The target is a cysteine desulfurase from Lactobacillaceae, or possibly one domain of it.

Target sequence: MAFEQTVQVPGDDRIFTLSDQLKKYTLRDLGFMETNAGGFSLERPLDPAAGLAKSIKLRVLINKQLNGFKMGTVNPSGTGNVNIYTNANHDELVEQYGYQIDNLIERHVIAVQTK

Starting minibinder, 86 residues long: SLETSALLMELFGERGDKELRRQYDAELEALKVEWQAQRRALRQALREAGGEAGKAAIRRAQRDVFFAHQSAVEQLDAYFLRKILQ

In silico complex, binder last:
Amino acid sequence: MAFEQTVQVPGDDRIFTLSDQLKKYTLRDLGFMETNAGGFSLERPLDPAAGLAKSIKLRVLINKQLNGFKMGTVNPSGTGNVNIYTNANHDELVEQYGYQIDNLIERHVIAVQTK
Amino acid sequence: SLETSALLMELFGERGDKELRRQYDAELEALKVEWQAQRRALRQALREAGGEAGKAAIRRAQRDVFFAHQSAVEQLDAYFLRKILQ
């Protein structure tokens, strides 16, 4: 679980960074929960039609210093990574993943790295 | 929150309140039906849009509808969690 300065989600060709405008109050407003280490954790469903507990999720972990993060798509229990681009239901999952990513970008949590 | 939803599912499994679970399932299904109808309408509108500004507006509506549905399911789970705990 190494925090990184850049993250790429499997199947997504974008490289993400934390936004240079990131604030702790924004994380709280978005529903991030503080971890025991003082960082921030978010899980967001990617298939809410089945109920939130059974959904594949976007998971985001940000360290206390707000200078490193992890982000990925995980199974409902959070125990394993899922590649949503190869999933049988990938069109719907990728669409909803896009909504989650767009919201995180708009709220200045993450940014797409320019080349 | 997902923690609320996970606890609700655990308590439904433990307590076996068949009528309460049936009510929850019915309300969740109603939300799903509404979401899918809105989603289908907006996907059709996007296919028919003639310009970039029109498409951008529809993509924003798709996102807004998605988050509104997610919020509704979160509120439903919180409501039923309170009921089962009482």

The target's site includes a stretch from Glu43 to Lys57, presenting Pro45, Pro48, Ala49 and Leu52, and a helical face from Glu92 to Glu106, where Tyr99 lies among amide and acidic side chains. All structures and outcomes here are computed predictions, and none has been measured. Each mutant is compared with the working design, the best so far, which is initially the starting sequence.

## Mutant 1: E19P

Problem: Binder Glu19, in helix 2, makes no lasting target contact. Would you expect E19P to help engagement?

Solution: No, predicted engagement seems unaffected, and the edit is set aside. Proline makes no lasting contact either. It often disrupts helices, but this position apparently tolerates it.

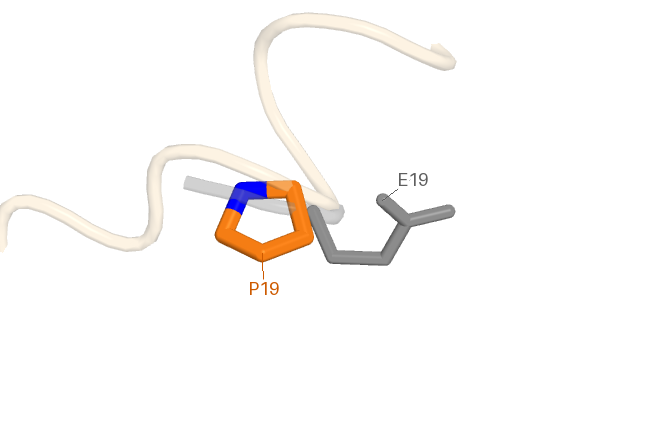
E19P, with no target residue near enough to draw; close-ups show old side chains in gray, new ones in orange and target residues in blue. Here and below, any dashes link polar atoms that lie close in one sampled model; some don't hold up in repeat predictions, and the text doesn't count them.

## Mutant 2: F66Q+Q70S

Problem: In binder helix 3, Phe66 rests against target Pro48, Gln96, Tyr99 and Gln100, while Gln70 touches target Pro45 and hydrogen-bonds to Gln100. Is F66Q+Q70S likely to gain or lose affinity?

Solution: It is predicted to lose a great deal, and no reliable complex emerges. Losing the ring's packing, shortening the hydrogen-bonding side chain, or both could be responsible.

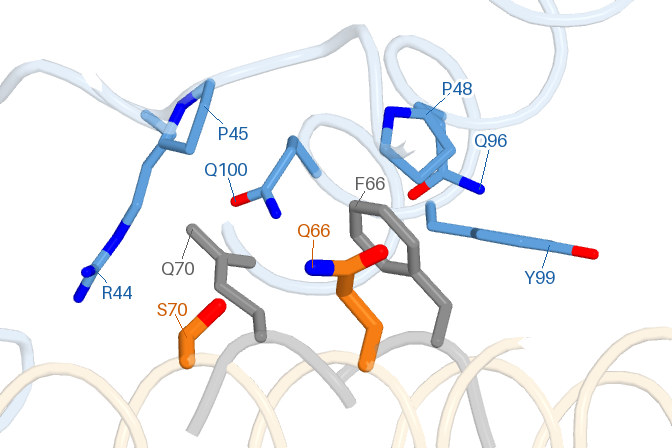
F66Q+Q70S with target Pro45, Pro48, Gln96, Tyr99 and Gln100.

## Mutant 3: F67L+E74Q

Problem: Also in binder helix 3, Phe67 lies against target Tyr99, Gln100 and Asn103, while Glu74 touches target Leu52 and forms a salt bridge with Arg44. Should we expect F67L+E74Q to boost binding?

Solution: No, expect a steep decline, with the binder's placement uncertain. Leucine lacks a flat aromatic face and glutamine cannot form a salt bridge, so either edit may contribute.

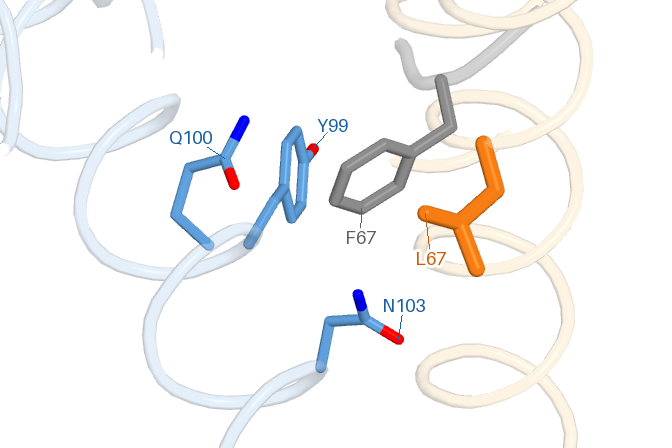
F67L with target Tyr99, Gln100 and Asn103.

## Mutant 4: V73K

Problem: Binder Val73, in helix 3, sits against target Leu52. Would you expect V73K to help engagement?

Solution: No, it is predicted to hinder engagement severely, leaving no dependable binding arrangement. A long, charged lysine probably fits poorly where compact valine meets a nonpolar leucine.

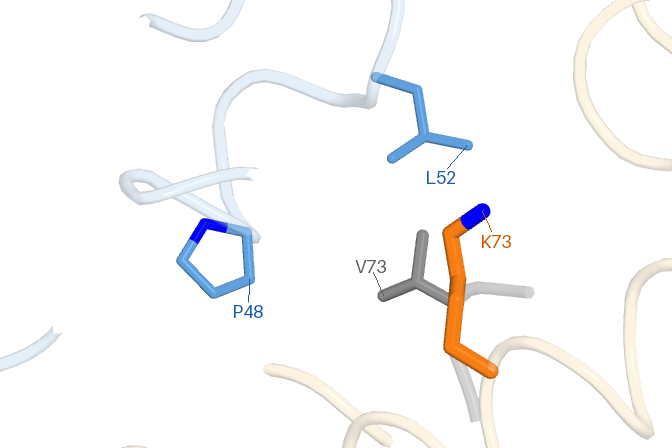
V73K beside target Pro48 and Leu52.

## Mutant 5: L2V

Problem: Binder Leu2, in helix 1, contacts target Glu43, Pro45, Leu52 and Lys57. Is L2V likely to gain or lose affinity?

Solution: Likely neither; predicted affinity holds, and Leu2 stays. Valine keeps only the contact with target Lys57, while binder Ser5 gains a hydrogen bond to the backbone of target Ala53, which may compensate.

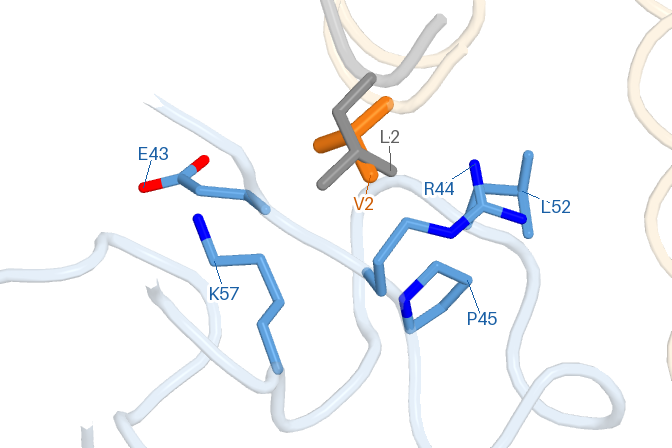
L2V with target Glu43, Pro45, Leu52 and Lys57.

## Mutant 6: R39Q+R60D

Problem: Binder Arg39, in helix 2, touches target Glu92 and forms a salt bridge with Glu95. Binder Arg60, in helix 3, pairs with target Glu106. Should we expect R39Q+R60D to boost binding?

Solution: No, expect a large decline, with no convincing docked structure. Removing positive charges and introducing a negative one probably spoils the match to this acidic face, though each edit's share is unknown.

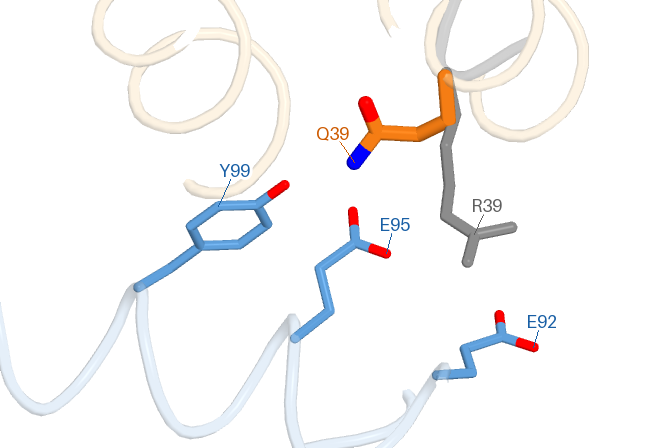
R39Q, overlaid on the earlier design's pose, with target Glu92, Glu95 and Tyr99.

## Mutant 7: R63K+F67L

Problem: Binder Arg63, in helix 3, lies along target Tyr99 and Asp102 and pairs with Glu106. Binder Phe67 meets target Tyr99, Gln100 and Asn103. Would you expect R63K+F67L to help engagement?

Solution: No, modelled engagement is far poorer, and the binder cannot be placed reliably. Lysine preserves the charge, and F67L also appears in mutant 3, so suspicion falls on the missing ring.

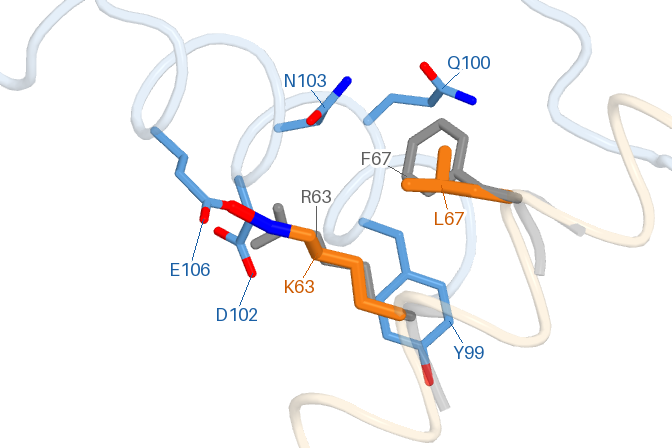
R63K+F67L with target Tyr99, Gln100, Asp102, Asn103 and Glu106.

## Mutant 8: L2M+F67T

Problem: Binder Leu2 covers the patch around target Pro45 and Leu52, and binder Phe67 the one around target Tyr99. Is L2M+F67T likely to gain or lose affinity?

Solution: A heavy loss is predicted, without a trustworthy complex to inspect. Methionine is a mild replacement for leucine, so small, polar threonine is the likelier cause, although neither edit is tested alone.

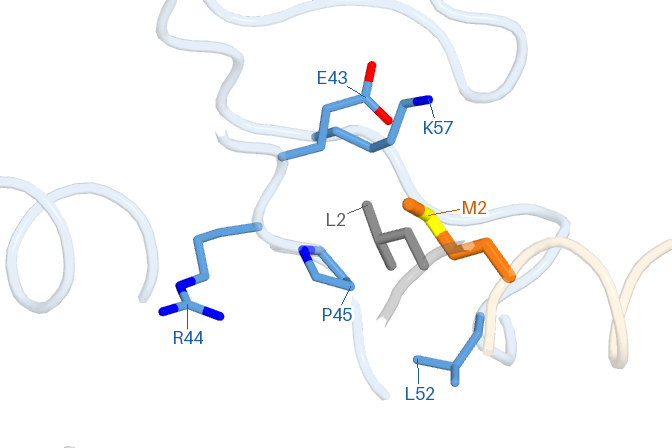
L2M with target Glu43, Pro45, Leu52 and Lys57.

## Mutant 9: L28F

Problem: Binder Leu28, in helix 2, only grazes Gly51 in a target loop. Should we expect L28F to boost binding?

Solution: Yes, a large boost is predicted, and L28F enters the working design. Phenylalanine settles against target Gly51. Glycine has no side chain to shield its backbone, so a broad ring can plausibly cover surface that leucine hardly reaches.

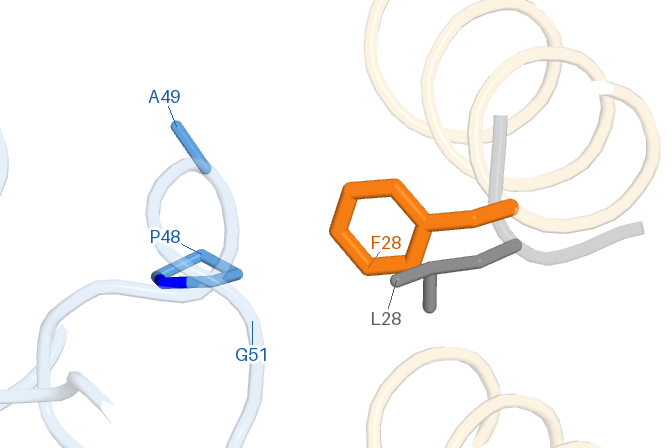
L28F beside target Pro48, Ala49 and Gly51.

## Mutant 10: F66Y+H69F

Problem: Binder Phe66 now contacts target Gln96, Tyr99 and Gln100, and its helix 3 neighbor His69 touches target Pro48. Would you expect F66Y+H69F to help engagement?

Solution: Yes, it is predicted to help, and both edits are carried forward. Tyr66 hydrogen-bonds to the backbone of target Pro45 and touches Pro48, Gln96 and Tyr99, while Phe69 covers target Pro48 and Ala49. Elsewhere in the binder, Phe28 reaches target Ala49, Arg63 hydrogen-bonds to target Asp102's backbone, and Trp35 leaves target Pro48 and Gln96. Added nonpolar packing or hydrogen bonding could explain the gain; this pair cannot tell us which.

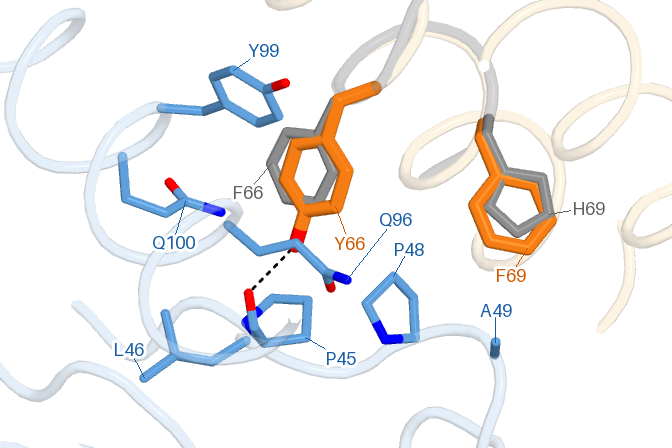
F66Y+H69F with target Pro45, Pro48, Ala49, Gln96 and Tyr99.

## Mutant 11: R60Q+F67A

Problem: Binder Arg60 forms a salt bridge with target Glu106, and binder Phe67 rests on target Tyr99, Gln100 and Asn103. Is R60Q+F67A likely to gain or lose affinity?

Solution: Predicted affinity falls sharply. Gln60 scarcely reaches target Glu106, and Ala67 makes no stable contact. Binder Arg63 and Gln70 lose their hydrogen bonds to target Asp102 and Gln100, and binder Phe69 leaves target Ala49. Together, the edits seem to loosen much of helix 3's hold.

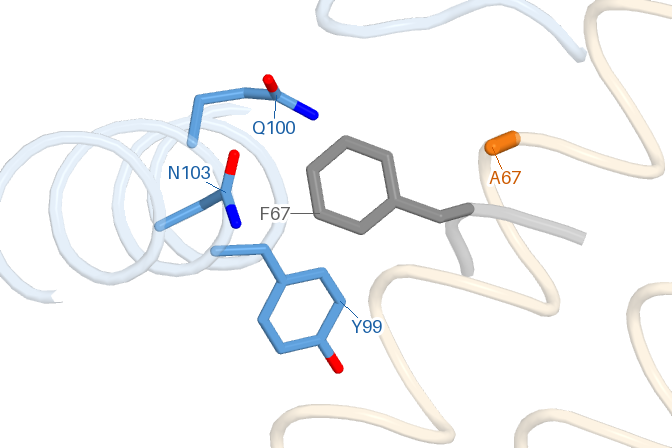
F67A with target Tyr99, Gln100 and Asn103.

## Mutant 12: L2F+R39Y

Problem: Binder Leu2 touches target Glu43, Pro45, Leu52 and Lys57, while binder Arg39 now forms salt bridges with target Glu92 and Glu95. Should we expect L2F+R39Y to boost binding?

Solution: No, expect a decline. Phe2 adds target Arg44 to leucine's contacts, and Tyr39 rests on target Glu95, hydrogen-bonding to it and Tyr99. However, the salt bridges disappear, binder Gln62 leaves target Tyr99, and binder Arg63 loses its backbone hydrogen bond. Lost charge pairing may outweigh the additions, though Phe2 could also contribute.

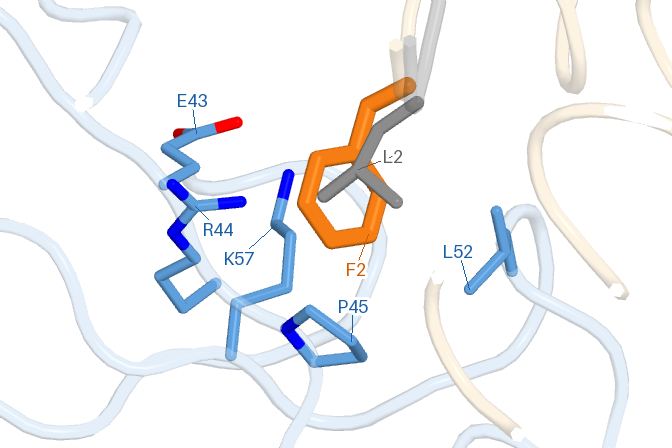
L2F with target Glu43, Arg44, Pro45, Leu52 and Lys57.

## Mutant 13: Y66F

Problem: Binder Tyr66 hydrogen-bonds to the backbone of target Pro45 and touches Pro48, Gln96 and Tyr99. Would you expect Y66F to help engagement?

Solution: Yes, computed engagement improves, and Phe66 returns to the working design. The hydrogen bond goes, but the ring keeps its packing and adds target Gln100. Binder Arg39 gains packing against target Glu92, while binder Arg63 loses its bond to target Asp102's backbone. Burying the hydroxyl may cost more than its bond repays. The design now differs from mutant 9 only by H69F, so that edit earns the credit for mutant 10.

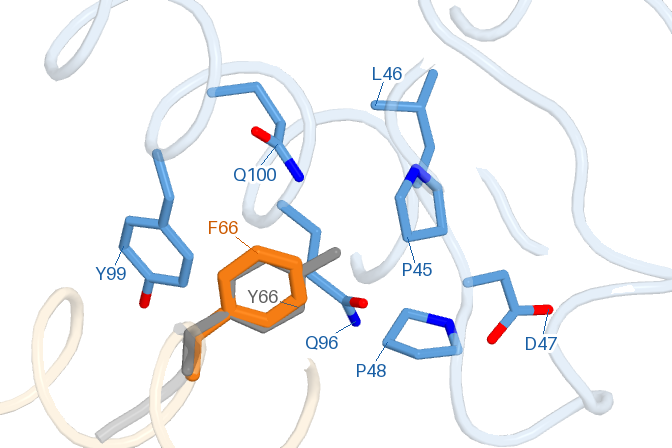
Y66F with target Pro45, Pro48, Gln96, Tyr99 and Gln100.

## Mutant 14: F28Y

Problem: Binder Phe28 lies over target Ala49 and Gly51. Is F28Y likely to gain or lose affinity?

Solution: It is expected to lose affinity. Tyrosine replaces that packing with hydrogen bonds to the backbone of target Pro48, Ala49 and Gly51, and binder Met9 loses contact with target Ala53. Again, new polar bonds seem a poor trade for close nonpolar contact.

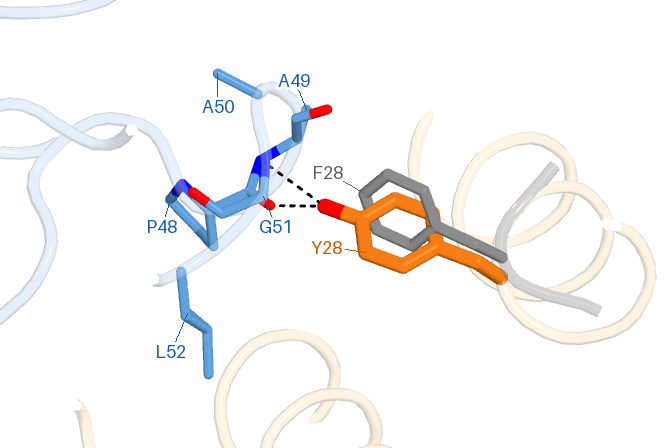
F28Y beside target Pro48, Ala49 and Gly51.

## Mutant 15: R63K

Problem: Binder Arg63 contacts target Tyr99 and Asp102 and pairs with Glu106. Should we expect R63K alone to boost binding?

Solution: No, expect essentially no change, so Arg63 stays. Lysine gives up target Asp102 but retains Tyr99 and the Glu106 salt bridge, which apparently suffices. This points to F67L as the trouble in mutant 7, although the working design has since changed.

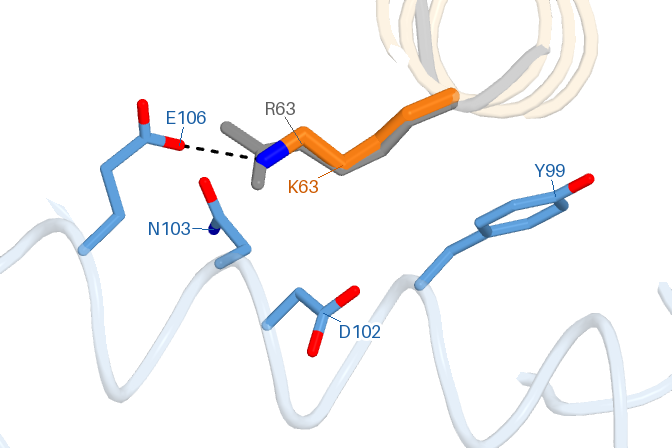
R63K with target Tyr99, Asp102 and Glu106.

## Mutant 16: F67H+D77F

Problem: Binder Phe67 meets target Tyr99, Gln100 and Asn103, while Asp77, farther along binder helix 3, just brushes target Leu52. Would you expect F67H+D77F to help engagement?

Solution: No, it is predicted to hinder engagement greatly, and no credible complex forms. Histidine may be too small and polar, or Phe77 may crowd the interface; there are no contacts to decide between them.

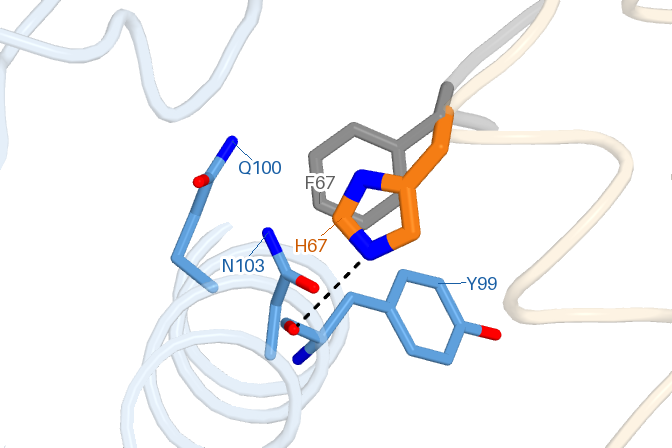
F67H with target Tyr99, Gln100 and Asn103.

## What this target wants

The best design is mutant 13, which differs from the start by L28F+H69F and ranks far above it, with a confidently predicted interface.

Final sequence: SLETSALLMELFGERGDKELRRQYDAEFEALKVEWQAQRRALRQALREAGGEAGKAAIRRAQRDVFFAFQSAVEQLDAYFLRKILQ

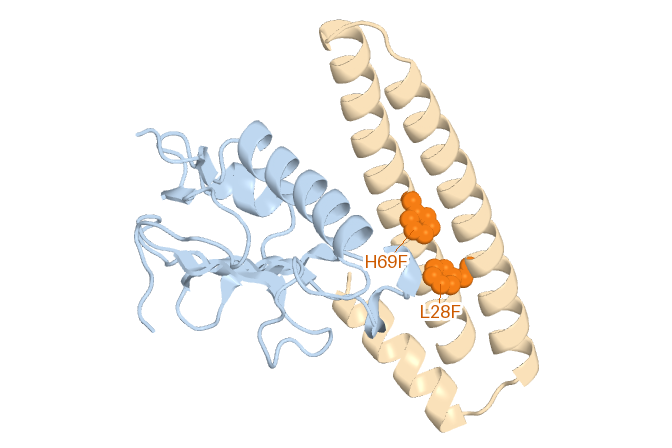
The final complex, with the target pale blue, the binder pale orange and the L28F+H69F side chains as orange spheres.

The predictions favor a nonpolar center. Binder Phe28 and Phe69 cover target Pro48, Ala49 and Gly51, while binder Phe66 and Phe67 lie against target Tyr99 and Gln100. Phenylalanine beats tyrosine at binder positions 28 and 66 despite tyrosine's hydrogen bonds. Every mutant replacing Phe67 fares far worse, though each carries another edit.

Around that center, the predictions favor positive side chains at binder positions 39, 60 and 63, facing target Glu92, Glu95 and Glu106. Lysine serves about as well as arginine at 63, and valine as well as leucine at 2. Support for keeping binder Arg39, Arg60, Gln70 and Glu74 comes only from paired edits.

Finally, they favor compact, nonpolar Val73 over lysine against target Leu52, and they argue against shrinking the central rings, adding hydroxyls to binder Phe28 or Phe66, or stripping positive charge from the surface that meets the target's acidic helix.